How does a small protein grip a surface that is both greasy and charged? At this site, on a putative endonuclease from Pasteurellaceae, leucines and aromatic rings lie close to glutamate, lysine and arginine. A binder has to cover the hydrocarbon without stranding a charge away from water or a partner.

The target sequence is: MKYLTELGLPLIKPHFAQNIELGNTDLIAAKPWSVYLLHCSNQAFYCGISNQPEQRFKAHLAGKGAKFTRMHPPLEMRLVYQALSRAEASRLEAKIKRLSAAQKRSLWCKLAEYLSG

The starting binder, a nanobody, is: QVQLVESGGGLVQAGGSLRLSCAASGFDFGISRMYWYRQAPGKEREWVAAILIIIDSLEYADSVKGRFTISRDNAKNTVYLQMNSLKPEDTAVYYCYVKLYRDYWGQGTQVTVSA

Backbone model:
């Protein structure tokens, strides 16, 4: 199984509020965005971004998400990365979408290690 | 263990240049967001620049935009701060910083810009 070092990671907790502890609150943009993966009923993985991932997952479950997840309902969501600007989340989403199915599965399994801790 | 070691500080005349280095170890460098901060005498520590390494997302404080450039070398697990057109108000101790499950700071490197 291939290991993806540039995407192999711990989940990093949101940092936007913590980055202001030294008096720089208004100069650092709020970074509420996350990149997530969904494991879907066809065993494929869907990658998306959200600033409210729990609400986004509920929307996917209700068939109000993407066309892909309406056709292949999601079974589980895992967060890949948190504390991003929208632009950063979009750029990381693009990198994850170019991964092969095997690479997404490897990433998915890695994320379970961090969620269980 | 997480370790951040800054180097490259010194004394330089106004208008000059310096390049700071931060050698990092003990964590996954390639997916990290790393920062430069500075603290002038009698002032609070302030943010200078940041890089989200995995996507090369760069950010700068307004006071240094156009003069400072943050970069990285993944093979050396090192982040750089290239400082050009230095001014006396850039005089400070410069710190490398990363937030993981807790805050990690380097020891700092002194930059002094003389008139």
């Amino acid at each position: 199984m291939k290991y993806l070092t540039e995407l192999g990671l711990p989940l990093i907790k949101p940092h936007f509020a913590q980055n202001i502890e030294l008096g720089n609150t208004d100069l650092i943009a709020a970074k509420p965005w996350s990149v997530y993966l969904l494991h879907c009923s066809n065993q494929a993985f869907y990658c998306g971004i959200s600033n409210q991932p729990e609400q986004r997952f509920k929307a996917h479950l209700a068939g109000k998400g993407a066309k892909f997840t309406r056709m292949h309902p999601p079974l589980e969501m895992r967060l890949v990365y948190q504390a991003l600007s929208r632009a950063e989340a979009s750029r990381l989403e693009a990198k994850i979408k170019r991964l092969s199915a095997a690479q997404k599965r490897s990433l998915w399994c890695k994320l379970a290690e961090y969620l269980s801790g | 263990q997480v370790q951040l070691v800054e180097s490259g500080g010194g004394l330089v005349q106004a208008g000059g240049s310096l390049r700071l280095s931060c050698a990092a170890s003990g964590f996954d460098f390639g997916i990290s967001r790393m920062y430069w901060y500075r603290q002038a005498p009698g002032k609070e520590r302030e943010w200078v620049a940041a890089i989200l390494i995995i996507i090369d997302s760069l950010e700068y404080a307004d006071s240094v935009k156009g003069r400072f450039t943050i970069s990285r070398d993944n093979a050396k697990n090192t982040v750089y701060l290239q400082m050009n057109s230095l001014k006396p108000e850039d005089t400070a101790v410069y710190y490398c910083y990363v937030k993981l499950y807790r805050d990690y700071w380097g020891q700092g490197t002194q930059v002094t810009v003389s008139a």

Residues are numbered sequentially along each chain, not by an antibody scheme. Every structure and outcome here is computed, and none is measured. Each design makes substitutions in the working design, the best so far, and is compared with it.

D56E+S57R leaves the nanobody a much weaker predicted binder. In its CDR2 loop, Ser57 hydrogen-bonds to the target's Glu88, while Asp56 only grazes the target's Arg91. Arginine might seem a natural partner for glutamate, but the variant finds no reliable pose. Crowding is one possibility, though either substitution could be responsible.

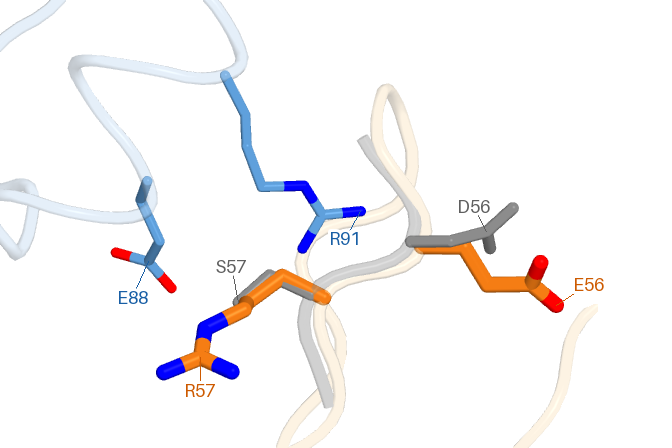
D56E+S57R overlaid on the earlier pose near Glu88 and Arg91, with old side chains gray, new ones orange and target residues blue. Dashes in these pictures mark polar contacts in a single prediction; the discussion ignores those that don't recur across predictions.

The predicted effect of R33L+K99M on binding is a steep decline. The binder's Arg33, in CDR1, forms a salt bridge with the target's Glu88 and a hydrogen bond to the backbone of Ala83. Leucine's side chain can do neither. Lys99 in CDR3, which rests against the target's His15 and Gln18, changes too, and no dependable pose emerges.

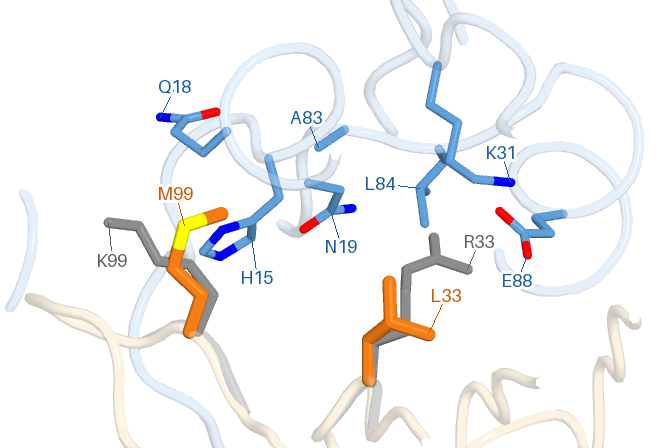
R33L+K99M overlaid on the earlier pose, near target His15, Gln18, Ala83 and Glu88.

Per the model, R33H probably lowers affinity sharply, and the binder's placement becomes uncertain. This time Arg33 changes alone. Histidine is polar but shorter and mostly uncharged, so it seems unable to serve both Glu88 and Ala83 on the target.

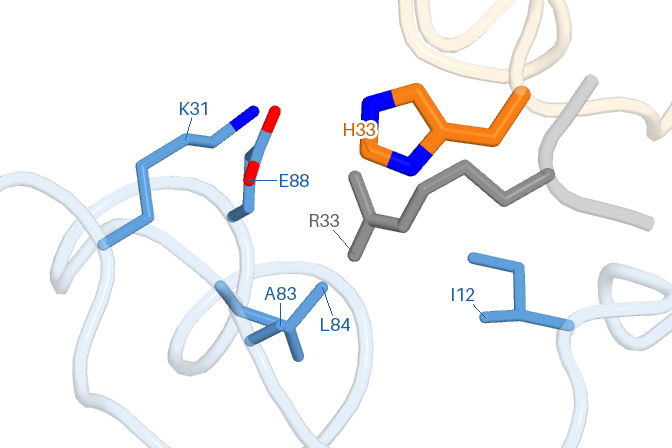
R33H beside target Lys31, Ala83 and Glu88.

Swap in I54V+E59D and the binder ends up weaker in the prediction. Both substitutions shorten CDR2 side chains. Ile54 touches the target's Leu7, whereas valine just brushes Lys95. Aspartate keeps Glu59's salt bridge to the target's Lys31, but the pose moves, and the binder's Trp105 leaves the target's Leu22.

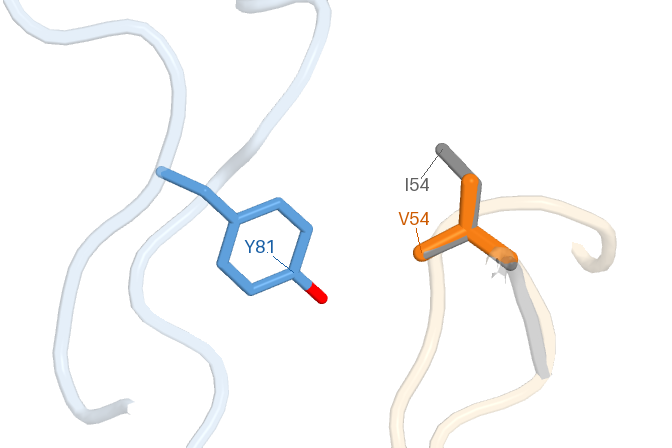
I54V near target Tyr81, with the old binder overlaid on the new pose.

Predicted affinity after S57T stands far below that of the working design, with no trustworthy pose. Threonine retains the hydroxyl that Ser57 offers the target's Glu88, so its extra methyl group may crowd the contact or strain the loop.

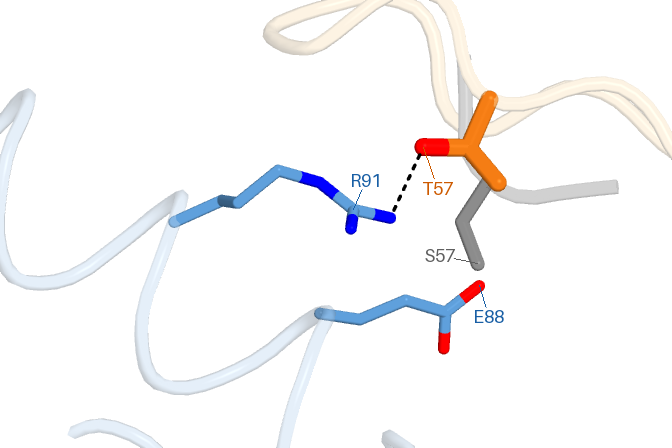
S57T beside target Glu88 and Arg91.

For I31W, the computed binding outlook is positive. Ile31, in CDR1, lies against the target's Leu9 and Pro10 and makes a backbone hydrogen bond to Tyr81. Tryptophan keeps all of this and adds packing against Val80, Tyr81 and Leu92. Its broad ring apparently covers enough hydrophobic surface to outweigh the Leu7 and Leu22 contacts lost as the binder moves. This becomes the working design.

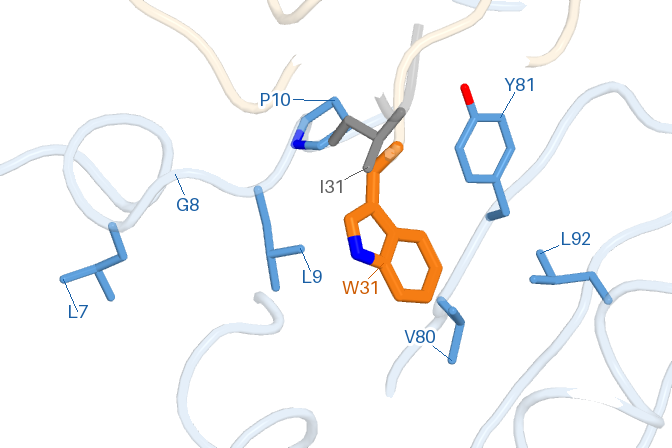
I31W among target Leu9, Pro10, Val80, Tyr81 and Leu92.

R33D leaves the binder far weaker in the model, without a settled pose. Aspartate removes the like-charge clash between Arg33 and the target's Lys31, but puts a negative charge where the salt bridge to Glu88 was. That bridge appears to matter more.

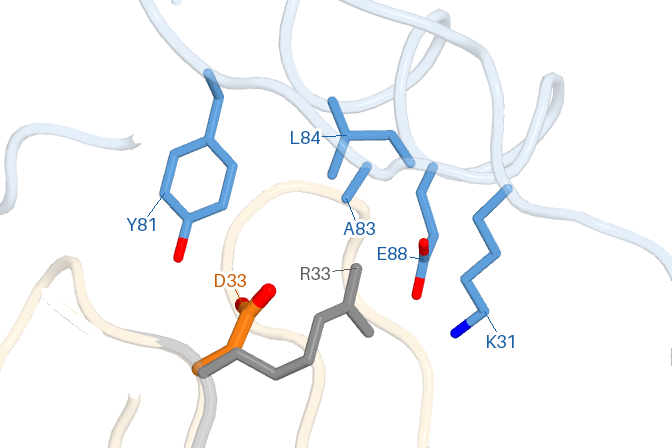
R33D overlaid on the earlier pose, near target Lys31, Ala83 and Glu88.

The modelled effect of G30E+K99N on binding is an improvement, and both are carried forward. Neither glycine nor glutamate at CDR1 position 30 keeps steady contact with the target. Lys99 by now leans on the target's Phe16 and Ile20, while asparagine only skims Lys13. The pose changes, but these contacts do not explain the gain.

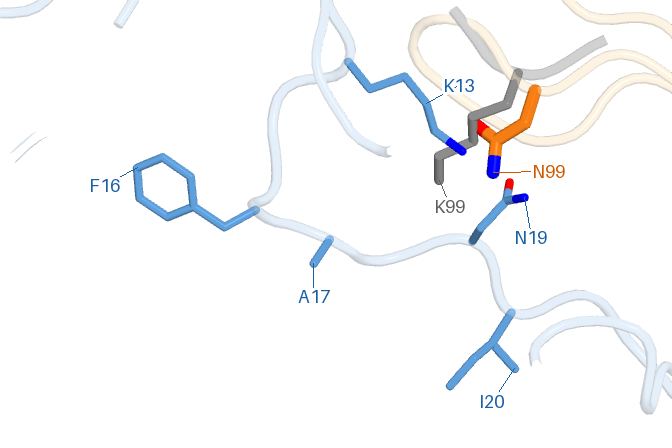
K99N near target Lys13, Phe16 and Ile20.

According to the model, S32G+I55H probably reduces affinity greatly, and no firm pose appears. Ile55 in CDR2 nestles against Glu88, Arg91 and Leu92 on a target helix, where a polar ring may fit poorly. Ser32 hardly meets the target's Tyr81, but glycine there could loosen CDR1.

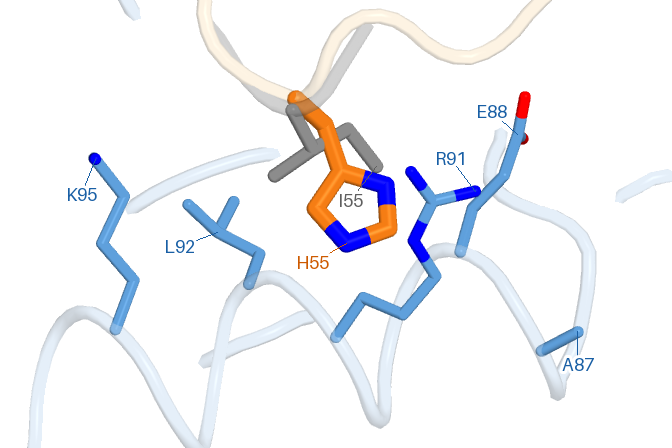
I55H overlaid on the earlier pose, near target Glu88, Arg91 and Leu92.

Swap in W31M+I55G and the expected binding is much weaker, with the placement unresolved. Flexible methionine replaces the ring that covers the target's Val80, Tyr81 and Leu92, and glycine removes the side chain against the helix. Two hydrophobic contacts are disturbed at once, so their costs cannot be separated.

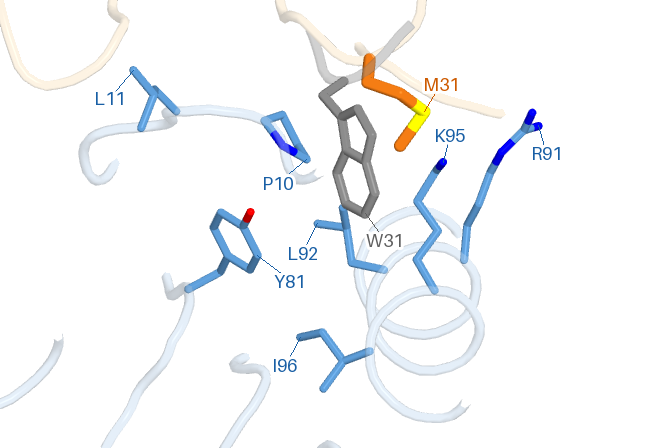
W31M near target Pro10, Tyr81 and Leu92.

Computed affinity after Y101I stands about level with that of the working design, which is retained. Tyr101 in CDR3 rests on the target's Tyr3 and Thr5, whereas isoleucine makes only glancing contact with Leu11. The tyrosine's packing seems to contribute little.

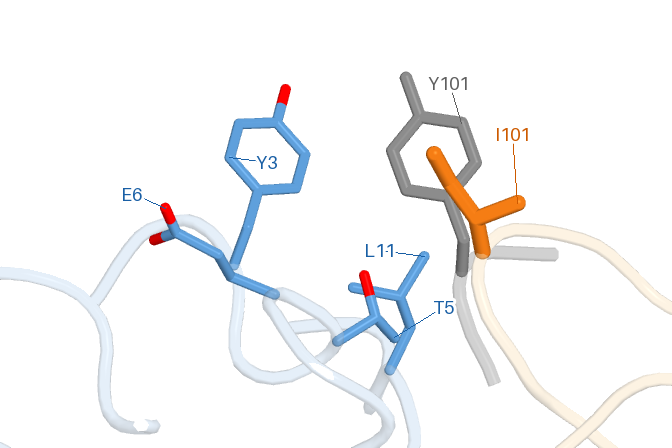
Y101I near target Tyr3, Thr5 and Leu11.

For R33N+E59P, the predicted outlook is strongly negative, and the model cannot place the binder with confidence. Two salt bridges lose their binder partners: Arg33's to the target's Glu88 and Glu59's to its Lys31. Both replacements are uncharged, and proline may also distort the backbone.

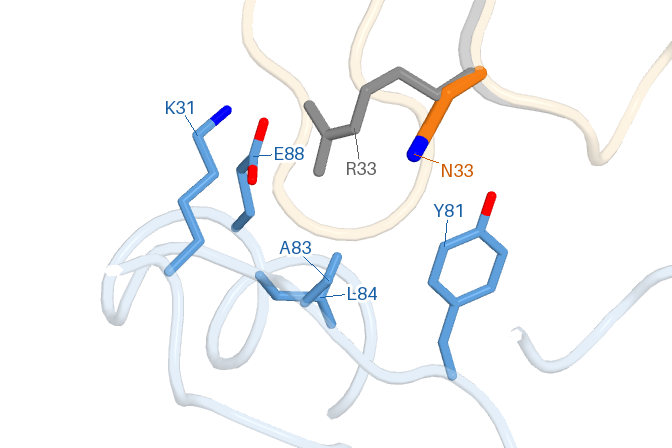
R33N overlaid on the earlier pose, near target Lys31, Ala83 and Glu88.

I55V+Y101D leaves the nanobody a stronger predicted binder, and it becomes the working design. Val55 gives up isoleucine's contact with the target's Glu88 but still packs against Arg91 and Leu92, keeping the backbone hydrogen bond to Arg91. Asp101 leaves the target's Tyr3 and Thr5 and lightly brushes Leu9, Pro10 and Phe16. In the adjusted pose, the binder's Leu52 meets Glu88 and Trp105 regains Leu22, while Tyr37 loses Glu21. Better seating may explain the gain, but neither substitution can claim it alone.

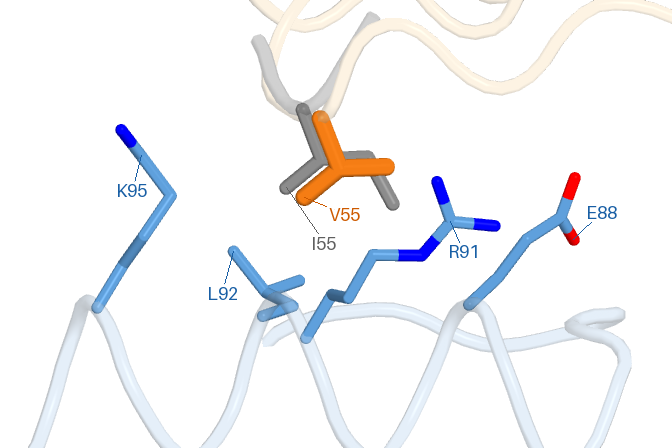
I55V beside target Glu88, Arg91 and Leu92.

The computed effect of D28V+I54Q on binding is a large loss. In CDR1, Val28 settles against the target's Gly8, where aspartate had only a faint contact with Leu4. Ile54 now packs against the target's Leu92 and Lys95, and polar glutamine keeps only the latter. As the binder moves, Trp31 trades Val80, Tyr81 and Leu92 for Leu9 and Lys95, probably a poor exchange.

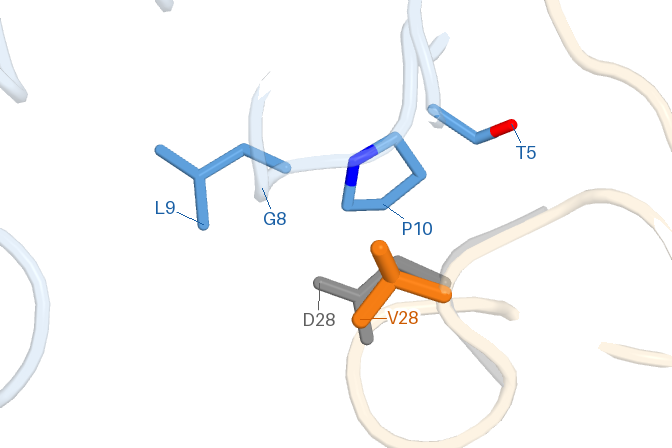
D28V near target Gly8, Leu9 and Pro10, with the old binder overlaid on the new pose.

Per the model, I54W+D101G probably cuts affinity severely, leaving no credible pose. Tryptophan may be too bulky for Ile54's place against the target's Leu92 and Lys95. Asp101 has little contact to lose, though glycine could make CDR3 floppier.

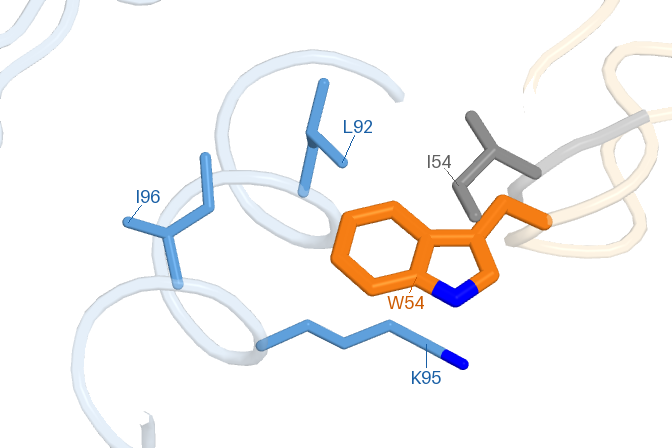
I54W beside target Leu92, Lys95 and Ile96.

Swap in R33K and the binder ends up far weaker in the prediction. Lysine keeps the salt bridge to the target's Glu88 and contacts Tyr81, but loses the hydrogen bond to Ala83. The pose slips, and Trp31 loses its packing on Val80, Tyr81 and Leu92. Charge alone is apparently insufficient: arginine's forked tip can hold two partners, and that may set the position of the whole loop.

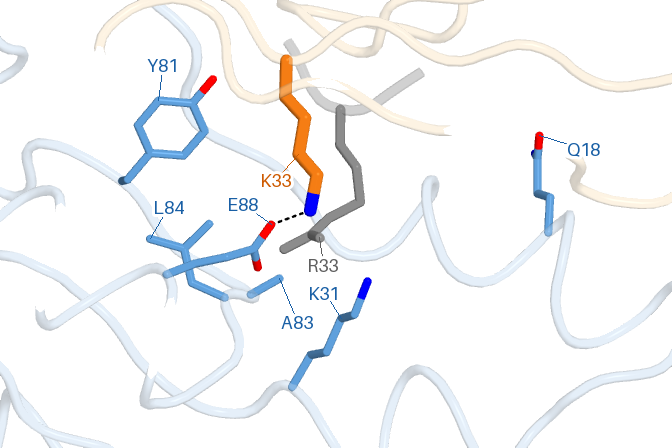
R33K among target Lys31, Tyr81, Ala83 and Glu88.

Expected affinity after W31F+I54Q stands far below that of the working design, and the pose is uncertain. Phenylalanine offers less ring surface to the target's Val80, Tyr81 and Leu92. However, I54Q has already appeared in another poor design, so the smaller ring cannot be singled out.

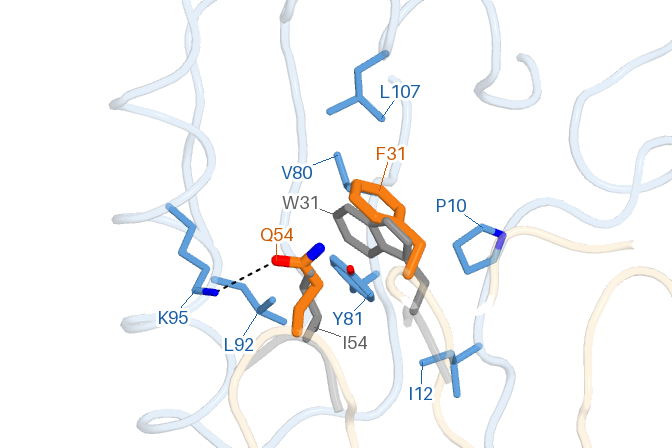
W31F+I54Q near target Val80, Tyr81, Leu92 and Lys95.

For Y35D, the modelled binding outlook is very unfavorable. Tyr35 in CDR1 lies against the target's Leu27, while short, charged aspartate makes no lasting contact. The binder shifts, Trp31 loses Val80, and Arg33 loses its bond to Ala83. The tyrosine seems to brace both of these contacts.

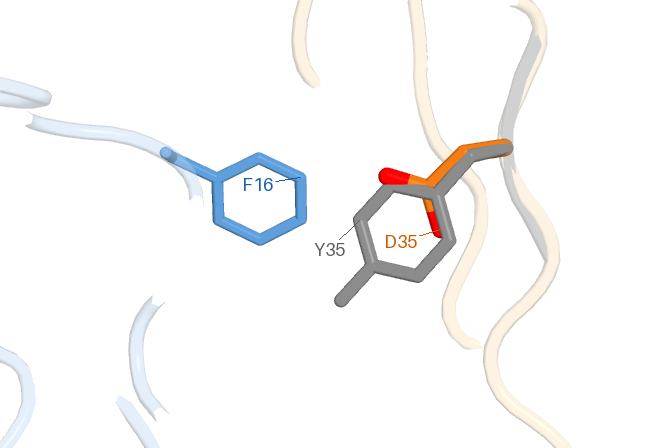
Y35D with target Phe16, with the old binder overlaid on the new pose.

W31I+R102S leaves the binder much weaker by prediction. Ile31 returns to the target's Leu9 and Pro10 and keeps the backbone bond to Tyr81, but gives up tryptophan's packing. Position 102 in CDR3 has no steady contact either way. Since I31W helped on its own, reversing it is the likelier cause.

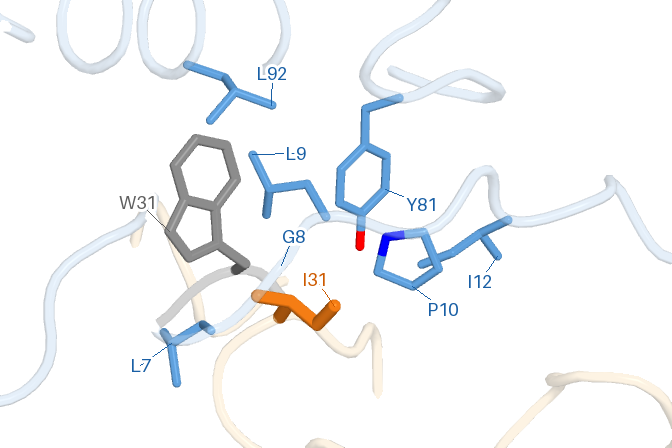
W31I among target Leu9, Pro10, Tyr81 and Leu92.

The best design overall carries G30E+I31W+I55V+K99N+Y101D. It is predicted to bind far better than the start, with a confidently modelled interface.

Its sequence is: QVQLVESGGGLVQAGGSLRLSCAASGFDFEWSRMYWYRQAPGKEREWVAAILIIVDSLEYADSVKGRFTISRDNAKNTVYLQMNSLKPEDTAVYYCYVNLDRDYWGQGTQVTVSA

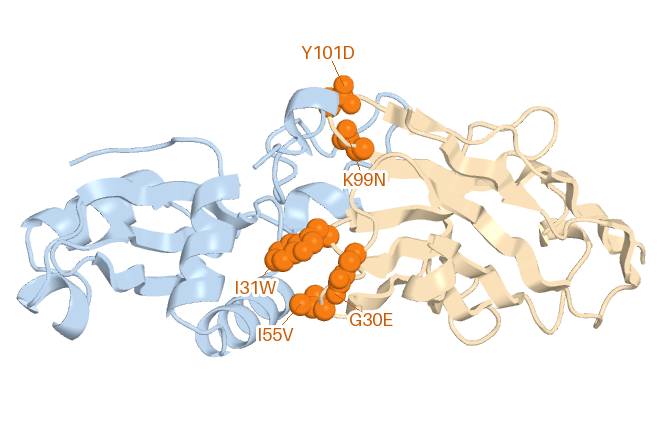
The final complex, with the target pale blue, the binder pale orange and side chains that differ from the start as orange spheres.

The predictions favor a binder anchored through CDR1: tryptophan at 31 over the target's Val80, Tyr81 and Leu92, arginine at 33 bridging Glu88 and the Ala83 backbone, and tyrosine at 35 against Leu27. In CDR2, they favor modest aliphatic side chains at 52, 54 and 55 along the helix from Glu88 to Lys95, a small serine at 57 for Glu88, and an acid at 59 for Lys31, though only position 57 was changed alone. Framework residues complete the interface, with Tyr37 hydrogen-bonding to the target's Asn24, Trp47 against Leu27, and Arg45 and Trp105 against Leu22. CDR3 positions 99 and 101 appear more tolerant.

The changes to avoid, on these predictions, are replacing Arg33, even with lysine, shrinking Trp31, putting an acid at 35 and enlarging Ser57. Polar or bulky residues at 54 and 55 also look risky, although they were tried only alongside other substitutions.